Our target is a lysozyme from the fungus Rhizophagus. Its site is a patch of helices and loops, where hydrophobic side chains lie among charged ones.

Target sequence: MSLFKENFYDDPVGITTIGYGHNCKANKDSDKIKAPISIKEAEELLRKDLVKFEDYVNKQVPELNSNQFSAVVSFAYNLGCDKLRTSILLKKLKAGDTQGASEEFGRWVHAKRKRLPGLVRRREDERQLFLKK

Starting minibinder, 94 residues: SVLAEIDRVREALRRAIENGGSPEAVEDVFAGEVDLPGLLVDLFALRPRRSAEEEEEALERIRAINRAASAFQARRGDSPEASRQFLEALGLSQ

Backbone model:
Amino acid sequence: MSLFKENFYDDPVGITTIGYGHNCKANKDSDKIKAPISIKEAEELLRKDLVKFEDYVNKQVPELNSNQFSAVVSFAYNLGCDKLRTSILLKKLKAGDTQGASEEFGRWVHAKRKRLPGLVRRREDERQLFLKK
Amino acid sequence: SVLAEIDRVREALRRAIENGGSPEAVEDVFAGEVDLPGLLVDLFALRPRRSAEEEEEALERIRAINRAASAFQARRGDSPEASRQFLEALGLSQ
């Protein structure tokens, strides 16, 4: 977990990063961003990054209600579109198995092979939002 | 909700300060309880979207946490006075 960073830094895997975890390698924009950035610029970068995940979820499961959409986008942003694409969660969503899909959130609670309490809480919050009428 | 999670974080910080205010206790809250990128994602992905005013208010609360954390990490976690100033920056002063 990271706080706002106004200057470029390398994440643990060596990816050039700035702001609230904006991935400069994936976006190929490190030469277009002038550090230091403001906190508002970091928020805008995150907002732009989020659009890609929103578009992906809308394309894959256009029938989600607002609560389901919010939960799945949050999940996809945290894990990445590739992991969502191949997840049992997405397969169950496409099959109309809403309850079964909701139970899949809780499987995603590890980072670096460690079960993280923060991830457990986040997945449960996502599941509860997903199920909220 | 995002606002509820923000309040949970603020309350966890208040308790850490009241229980001695050690830099380690406050750092543990940030390491285990604070996920600022996640709060922003939850705010921005929420449907239906909040009004611009409501969104800016939530953003200001997140920014206050970030400012307080940065100040604490820089120098101000070294004493009881720094801990009180940190709580005041979060709007948790007594």

Every structure and binding outcome here is predicted by computation, with nothing measured at the bench.

At the start, the binder's third helix lies against target Leu3, Tyr20, Leu46 and Tyr77, while its fourth reaches target Ile39 and Glu43. This design is our first running best.

If you try Asp35Glu in the binder, what do you anticipate for binding? A predicted decline. Asp35, in the loop before helix 3, forms a salt bridge with target Arg122. Glutamate keeps the charge but instead meets target Ser2 and Asn78, so the shorter reach seems to suit that bridge.

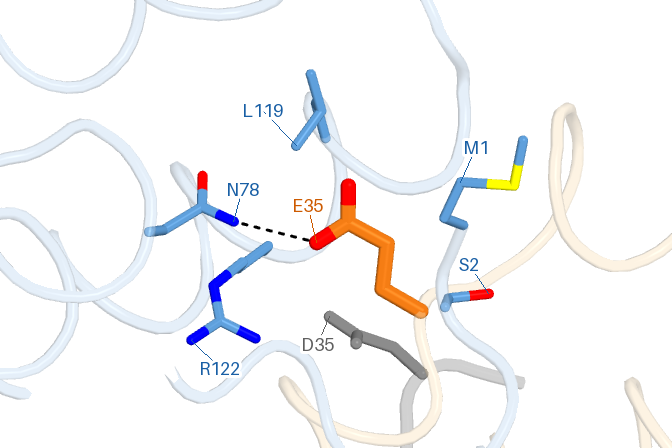
Asp35Glu near target Ser2, Asn78 and Arg122, with the old side chain gray, the new one orange and target residues blue. Here and below, any dashes link polar atoms that lie close in one sampled model; only those that persist from model to model count as bonds in the text.

Is Leu40Met predicted to bind worse than the running best? Yes, it is worse. On helix 3, methionine keeps leucine's contacts with target Tyr20 and Leu46 and adds Glu43, but binder Val41 loses touch with target Leu46. Branched leucine may fit here better than a longer, flexible chain.

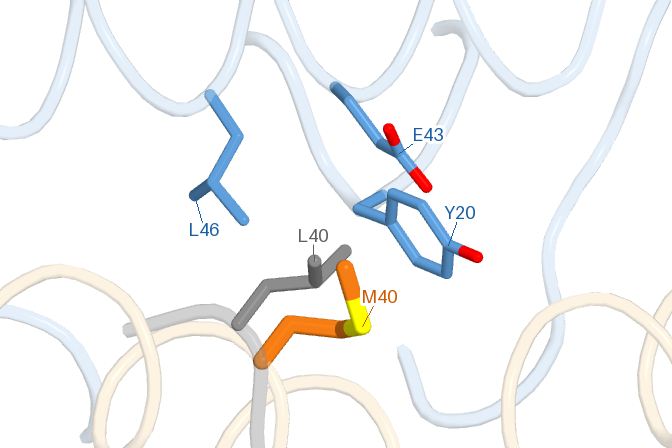
Leu40Met beside target Tyr20, Glu43 and Leu46.

Phe30Leu + Asp35Phe + Leu40Phe: keep or toss? Toss; predicted binding worsens sharply. The variant cannot be placed reliably, so its contacts are unknown. Phe30 on helix 2 only grazes the target, making the lost acid near target Arg122 and the added bulk beside target Tyr20 likelier suspects.

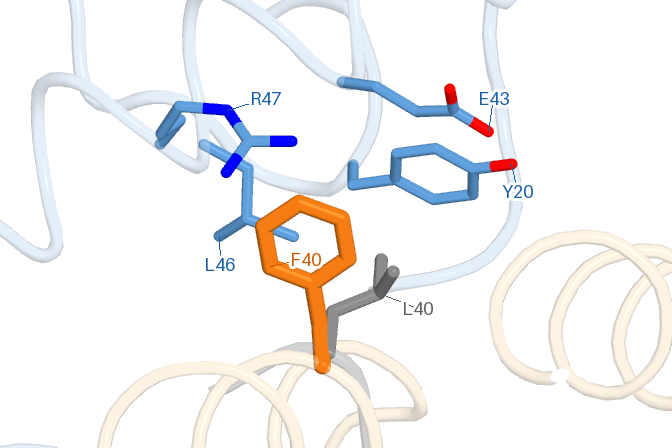
Leu40Phe among target Tyr20, Glu43, Leu46 and Arg47.

What would you expect from Arg47His + Arg49Tyr + Arg63Asn? A steep predicted decline, with no trustworthy pose. In the running best, binder Arg47, in a loop, pairs with target Glu54, and Arg63 on helix 4 with target Glu43. Removing both charges may outweigh any relief of repulsion between binder Arg49 and the target's own Arg47.

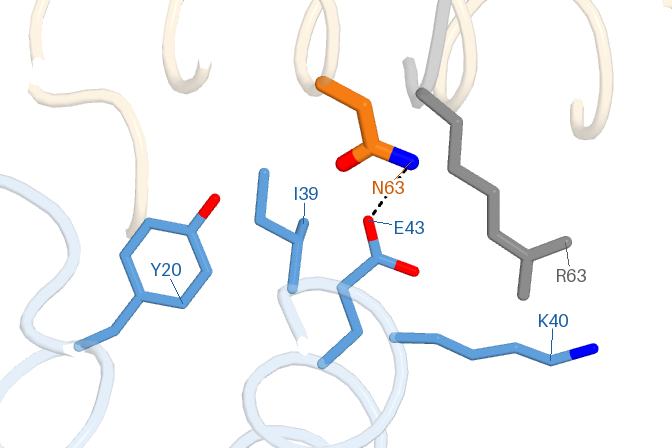
Arg63Asn near target Ile39, Lys40 and Glu43.

Does Glu5Ala + Asp35Ala + Arg47Ile weaken modelled binding? Yes, greatly, and the placement becomes uncertain. Taking helix 1's Glu5 away from target Asp125 should ease repulsion, but the other mutations remove the partners of target Arg122 and Glu54, plausibly a greater cost.

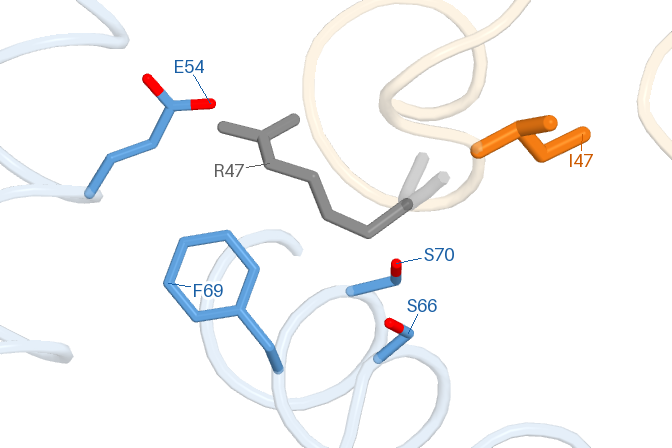
Arg47Ile, laid onto the earlier design's pose, near target Glu54, Ser66, Phe69 and Ser70.

Gly38Tyr + Arg63Met + Gln73Ile: worth keeping? No; computed binding is far worse, with no dependable pose. Gly38 only brushes target Arg122, as Gln73 does target Leu3. A tyrosine might crowd helix 3, and methionine cannot replace Arg63's bridge to target Glu43, but we cannot separate these effects.

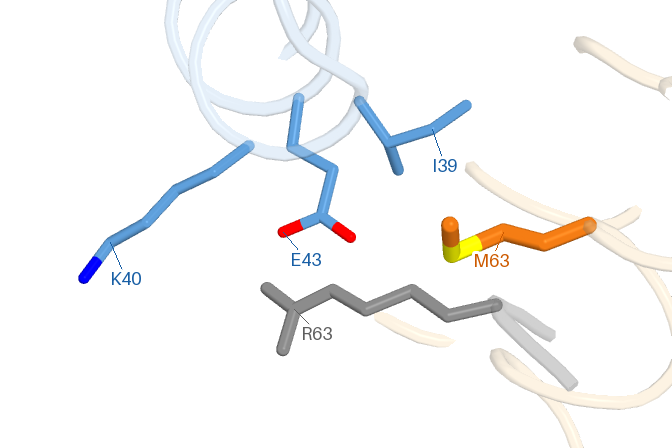
Arg63Met beside target Ile39, Lys40 and Glu43.

Suppose we try Asp35Asn + Leu40Met + Arg63Lys: what happens? Predicted binding falls a long way, leaving no reliable complex to inspect. Leu40Met is already unfavorable alone. Beyond that, asparagine drops the charge facing target Arg122, and lysine may not reproduce arginine's geometry at target Glu43.

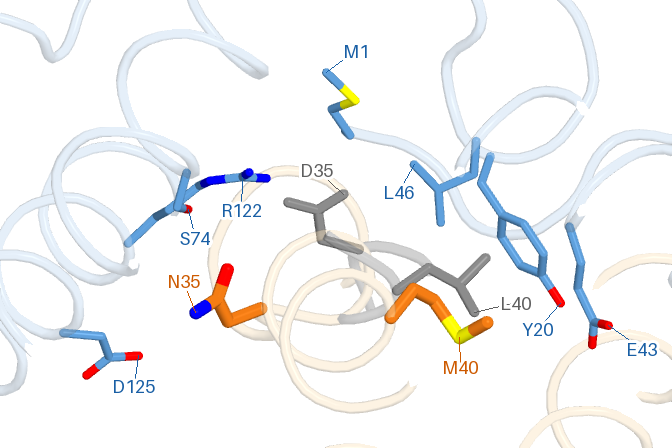
Leu40Met and Asp35Asn with target Tyr20, Glu43, Leu46 and Arg122.

Is Arg49Asp a poorer binder in the prediction? Yes. This loop position trades repulsion near target Arg47 for a salt bridge with target Lys132, which sounds attractive. Yet binder Leu36 loses contact with target Leu3 and Tyr20, suggesting that the local gain costs hydrophobic packing elsewhere.

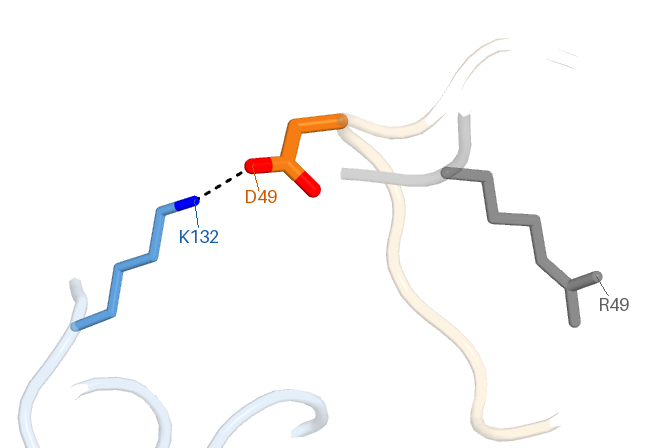
Arg49Asp and target Lys132, with the old binder laid onto the new pose.

Gly38Glu + Asp42Lys + Ser70His: keep or toss? Keep; predicted binding improves, and this replaces the start as the running best. On helix 3, Glu38 bridges to target Arg121 and rests against Arg122, despite nearby Asp125. Lys42 gives up aspartate's bonds to target Ser74 and Arg122. On helix 4, His70 hydrogen-bonds to the backbone of target Phe4, where serine has no steady contact. Moving the acid and adding that bond may both help, but neither is tested alone.

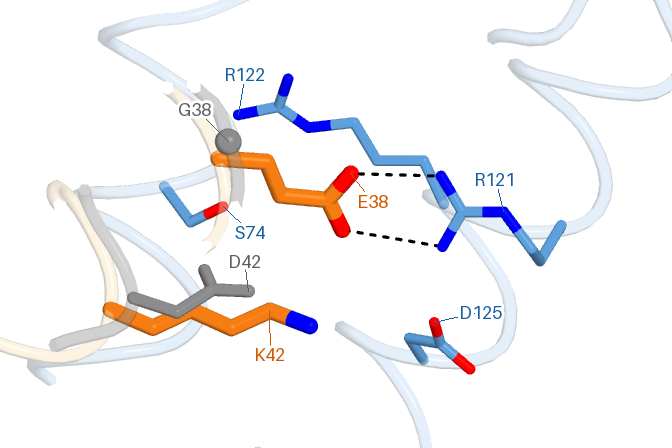
Asp42Lys and Gly38Glu near target Ser74, Arg121, Arg122 and Asp125.

What do you anticipate from Glu55Arg + Leu59Ala + Gln73Ala? A large predicted decline, without a credible pose. All three sit on helix 4. Glu55 pairs with target Arg47, so reversing its charge probably brings repulsion, while the alanines trim side chains that meet target Glu43 and, faintly, Leu3.

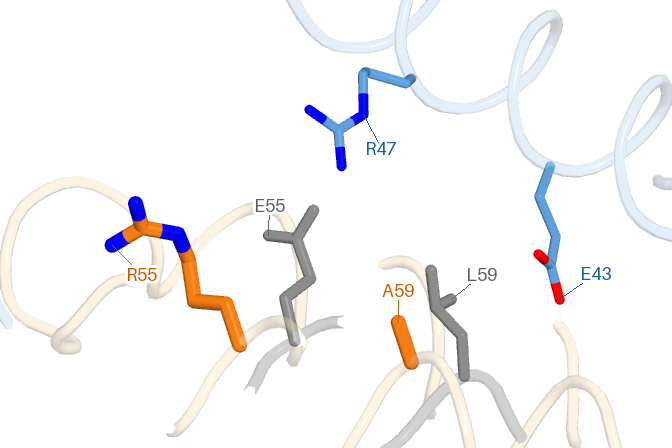
Leu59Ala and Glu55Arg with target Glu43 and Arg47.

Is Leu36Phe + Arg47Asn + His70Met predicted to trail the running best? Yes, by far. Phe36 still touches target Leu3 but loses the backbone hydrogen bond to Ser2. Asn47 lets go of target Ser66 and Phe69, and Met70 lies against target Phe4 and Glu6 without histidine's hydrogen bond. Packing alone apparently cannot cover these losses.

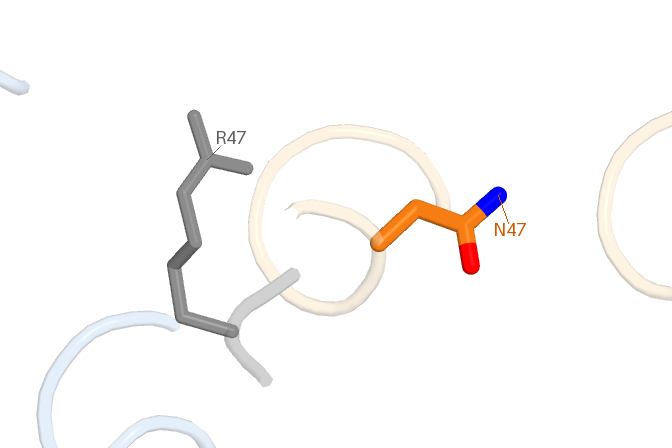
Arg47Asn, with the old binder laid onto the new pose and no target residue near enough to draw.

Leu46Met + Glu55Gln + Ala69Leu: take it or leave it? Leave it; modelled binding worsens. Met46 reaches from its loop to target Leu129, and Leu69 retains contact with target Leu3. However, Gln55 loses the bridge to target Arg47, and binder Leu36 parts from target Ser2 and Leu3. Either loss could contribute.

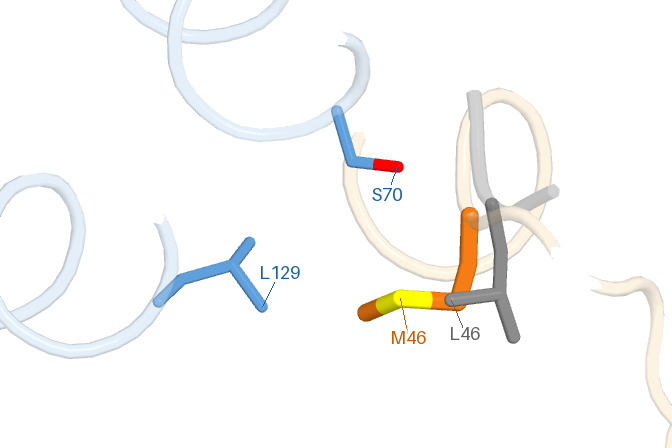
Leu46Met near target Ser70 and Leu129.

Where does Leu46Gln + Asn66His take predicted binding? Down. Binder position 46 hardly touches target Ser70 either way. On helix 4, His66 presses against target Leu3, Phe4 and Ile39 but lacks asparagine's hydrogen bonds to Phe4 and Tyr20. Binder Leu36 and His70 lose hydrogen bonds too, perhaps because the ring displaces its neighbors.

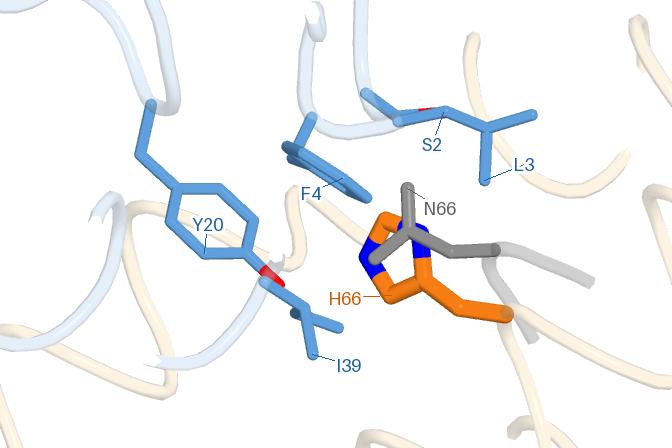
Asn66His among target Leu3, Phe4, Tyr20 and Ile39.

Does Leu40Glu + Leu59Tyr + Gln73Arg lower computed binding? Yes, severely, and no convincing pose emerges. Placing a charge against target Tyr20 and Leu46, where Leu40 sits, is probably costly, though the larger residues near target Glu43 and Leu3 may share the blame.

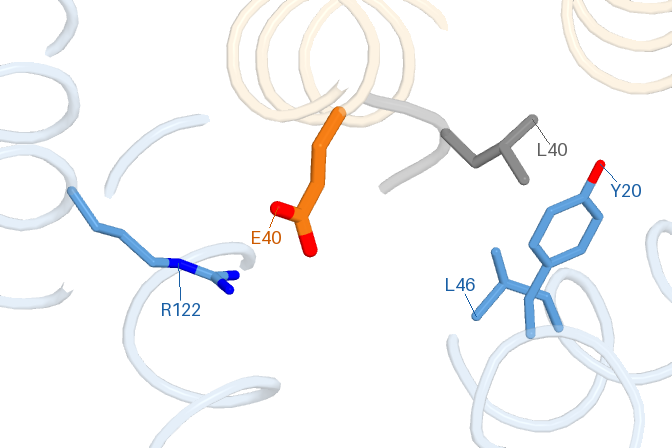
Leu40Glu, laid onto the earlier design's pose, with target Tyr20, Leu46 and Arg122.

Val9Ala: keep or toss? Keep; predicted binding improves, giving a new running best. Neither side chain on helix 1 steadily touches the target. Elsewhere, the backbone of binder Gly32 gains a hydrogen bond to target Arg121, and binder Ala45 settles against target Ser70. The binder may repack internally, but the contacts offer no direct explanation.

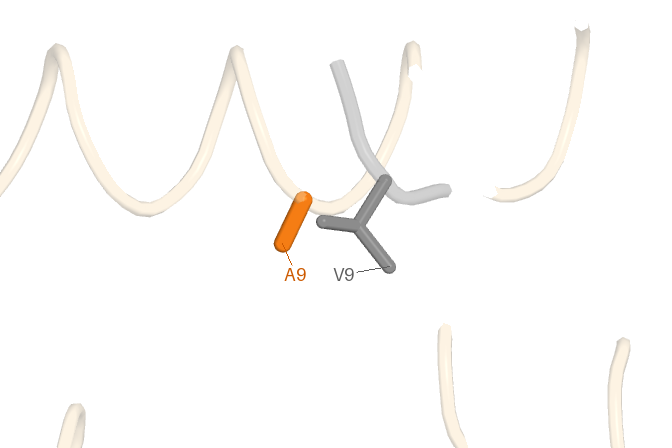
Val9Ala, with no target residue close enough to draw.

What would you expect of Asn66Ala + Gln73Leu? A predicted improvement, and both join the running best. Ala66 keeps only the contact with target Ile39, giving up hydrogen bonds to Phe4 and Tyr20, while Leu73, like glutamine, just skims target Leu3. The contacts do not readily explain the gain. Alanine favors helices and is cheaper to bury than asparagine, which may help, though neither mutation is isolated.

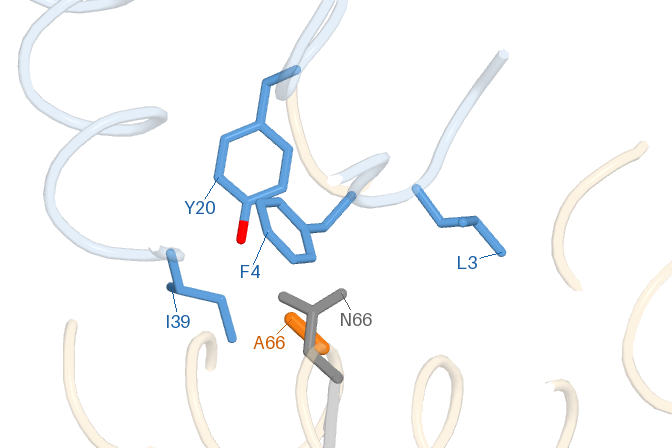
Asn66Ala among target Leu3, Phe4, Tyr20 and Ile39.

Is Ala71Arg predicted to bind worse than the running best? No, it is about equivalent, and we stay with alanine. Neither residue at this helix 4 position makes steady contact with the target, which plausibly explains the indifference.

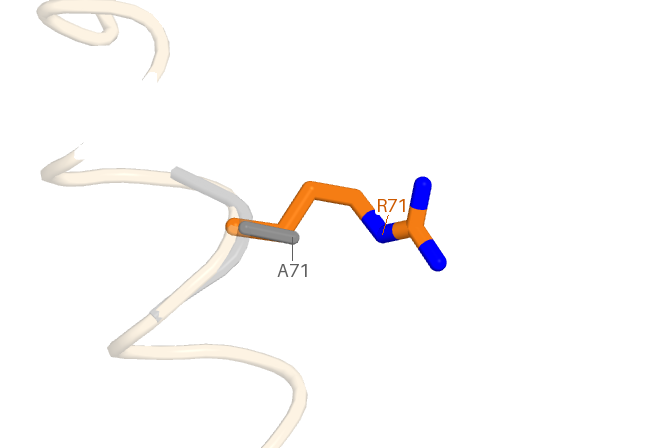
Ala71Arg, with no target residue within drawing range.

The overall best therefore carries Val9Ala + Gly38Glu + Asp42Lys + Asn66Ala + Ser70His + Gln73Leu. It is predicted to bind far better than the start, with a confidently modelled interface.

Final sequence: SVLAEIDRAREALRRAIENGGSPEAVEDVFAGEVDLPELLVKLFALRPRRSAEEEEEALERIRAIARAAHAFLARRGDSPEASRQFLEALGLSQ

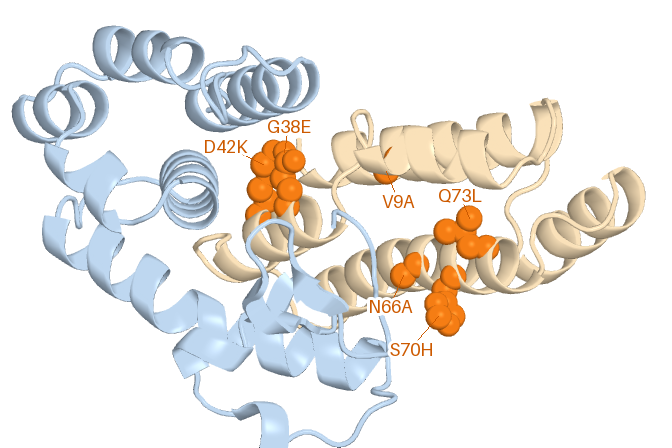
The final complex, with the target pale blue, the binder pale orange and side chains that differ from the start as orange spheres.

So what does this target want? The predictions favor a hydrophobic face on helix 3, where binder Leu36, Pro37, Leu40, Val41, Phe44 and Ala45 cover target Leu3, Tyr20, Leu46, Leu50, Val73 and Tyr77. Around it they favor complementary charges: binder Asp35 and Glu38 toward the target's Arg121 and Arg122 pair, Glu55 toward target Arg47, and Arg63 toward target Glu43. Binder Arg47 holds one edge at target Ser66 and Phe69, and His70 another at target Phe4 and Glu6. Small alanines suit binder positions 9 and, alongside Leu73, 66.

The predictions argue against lengthening Asp35, swapping Leu40 for methionine or placing aspartate at binder position 49. More tentatively, since these mutations come in groups, they disfavor a ring or a charge at position 40 and the replacement of binder Arg47, Glu55 or Arg63. Above all, they discourage buying one new contact at the expense of the packing along helix 3.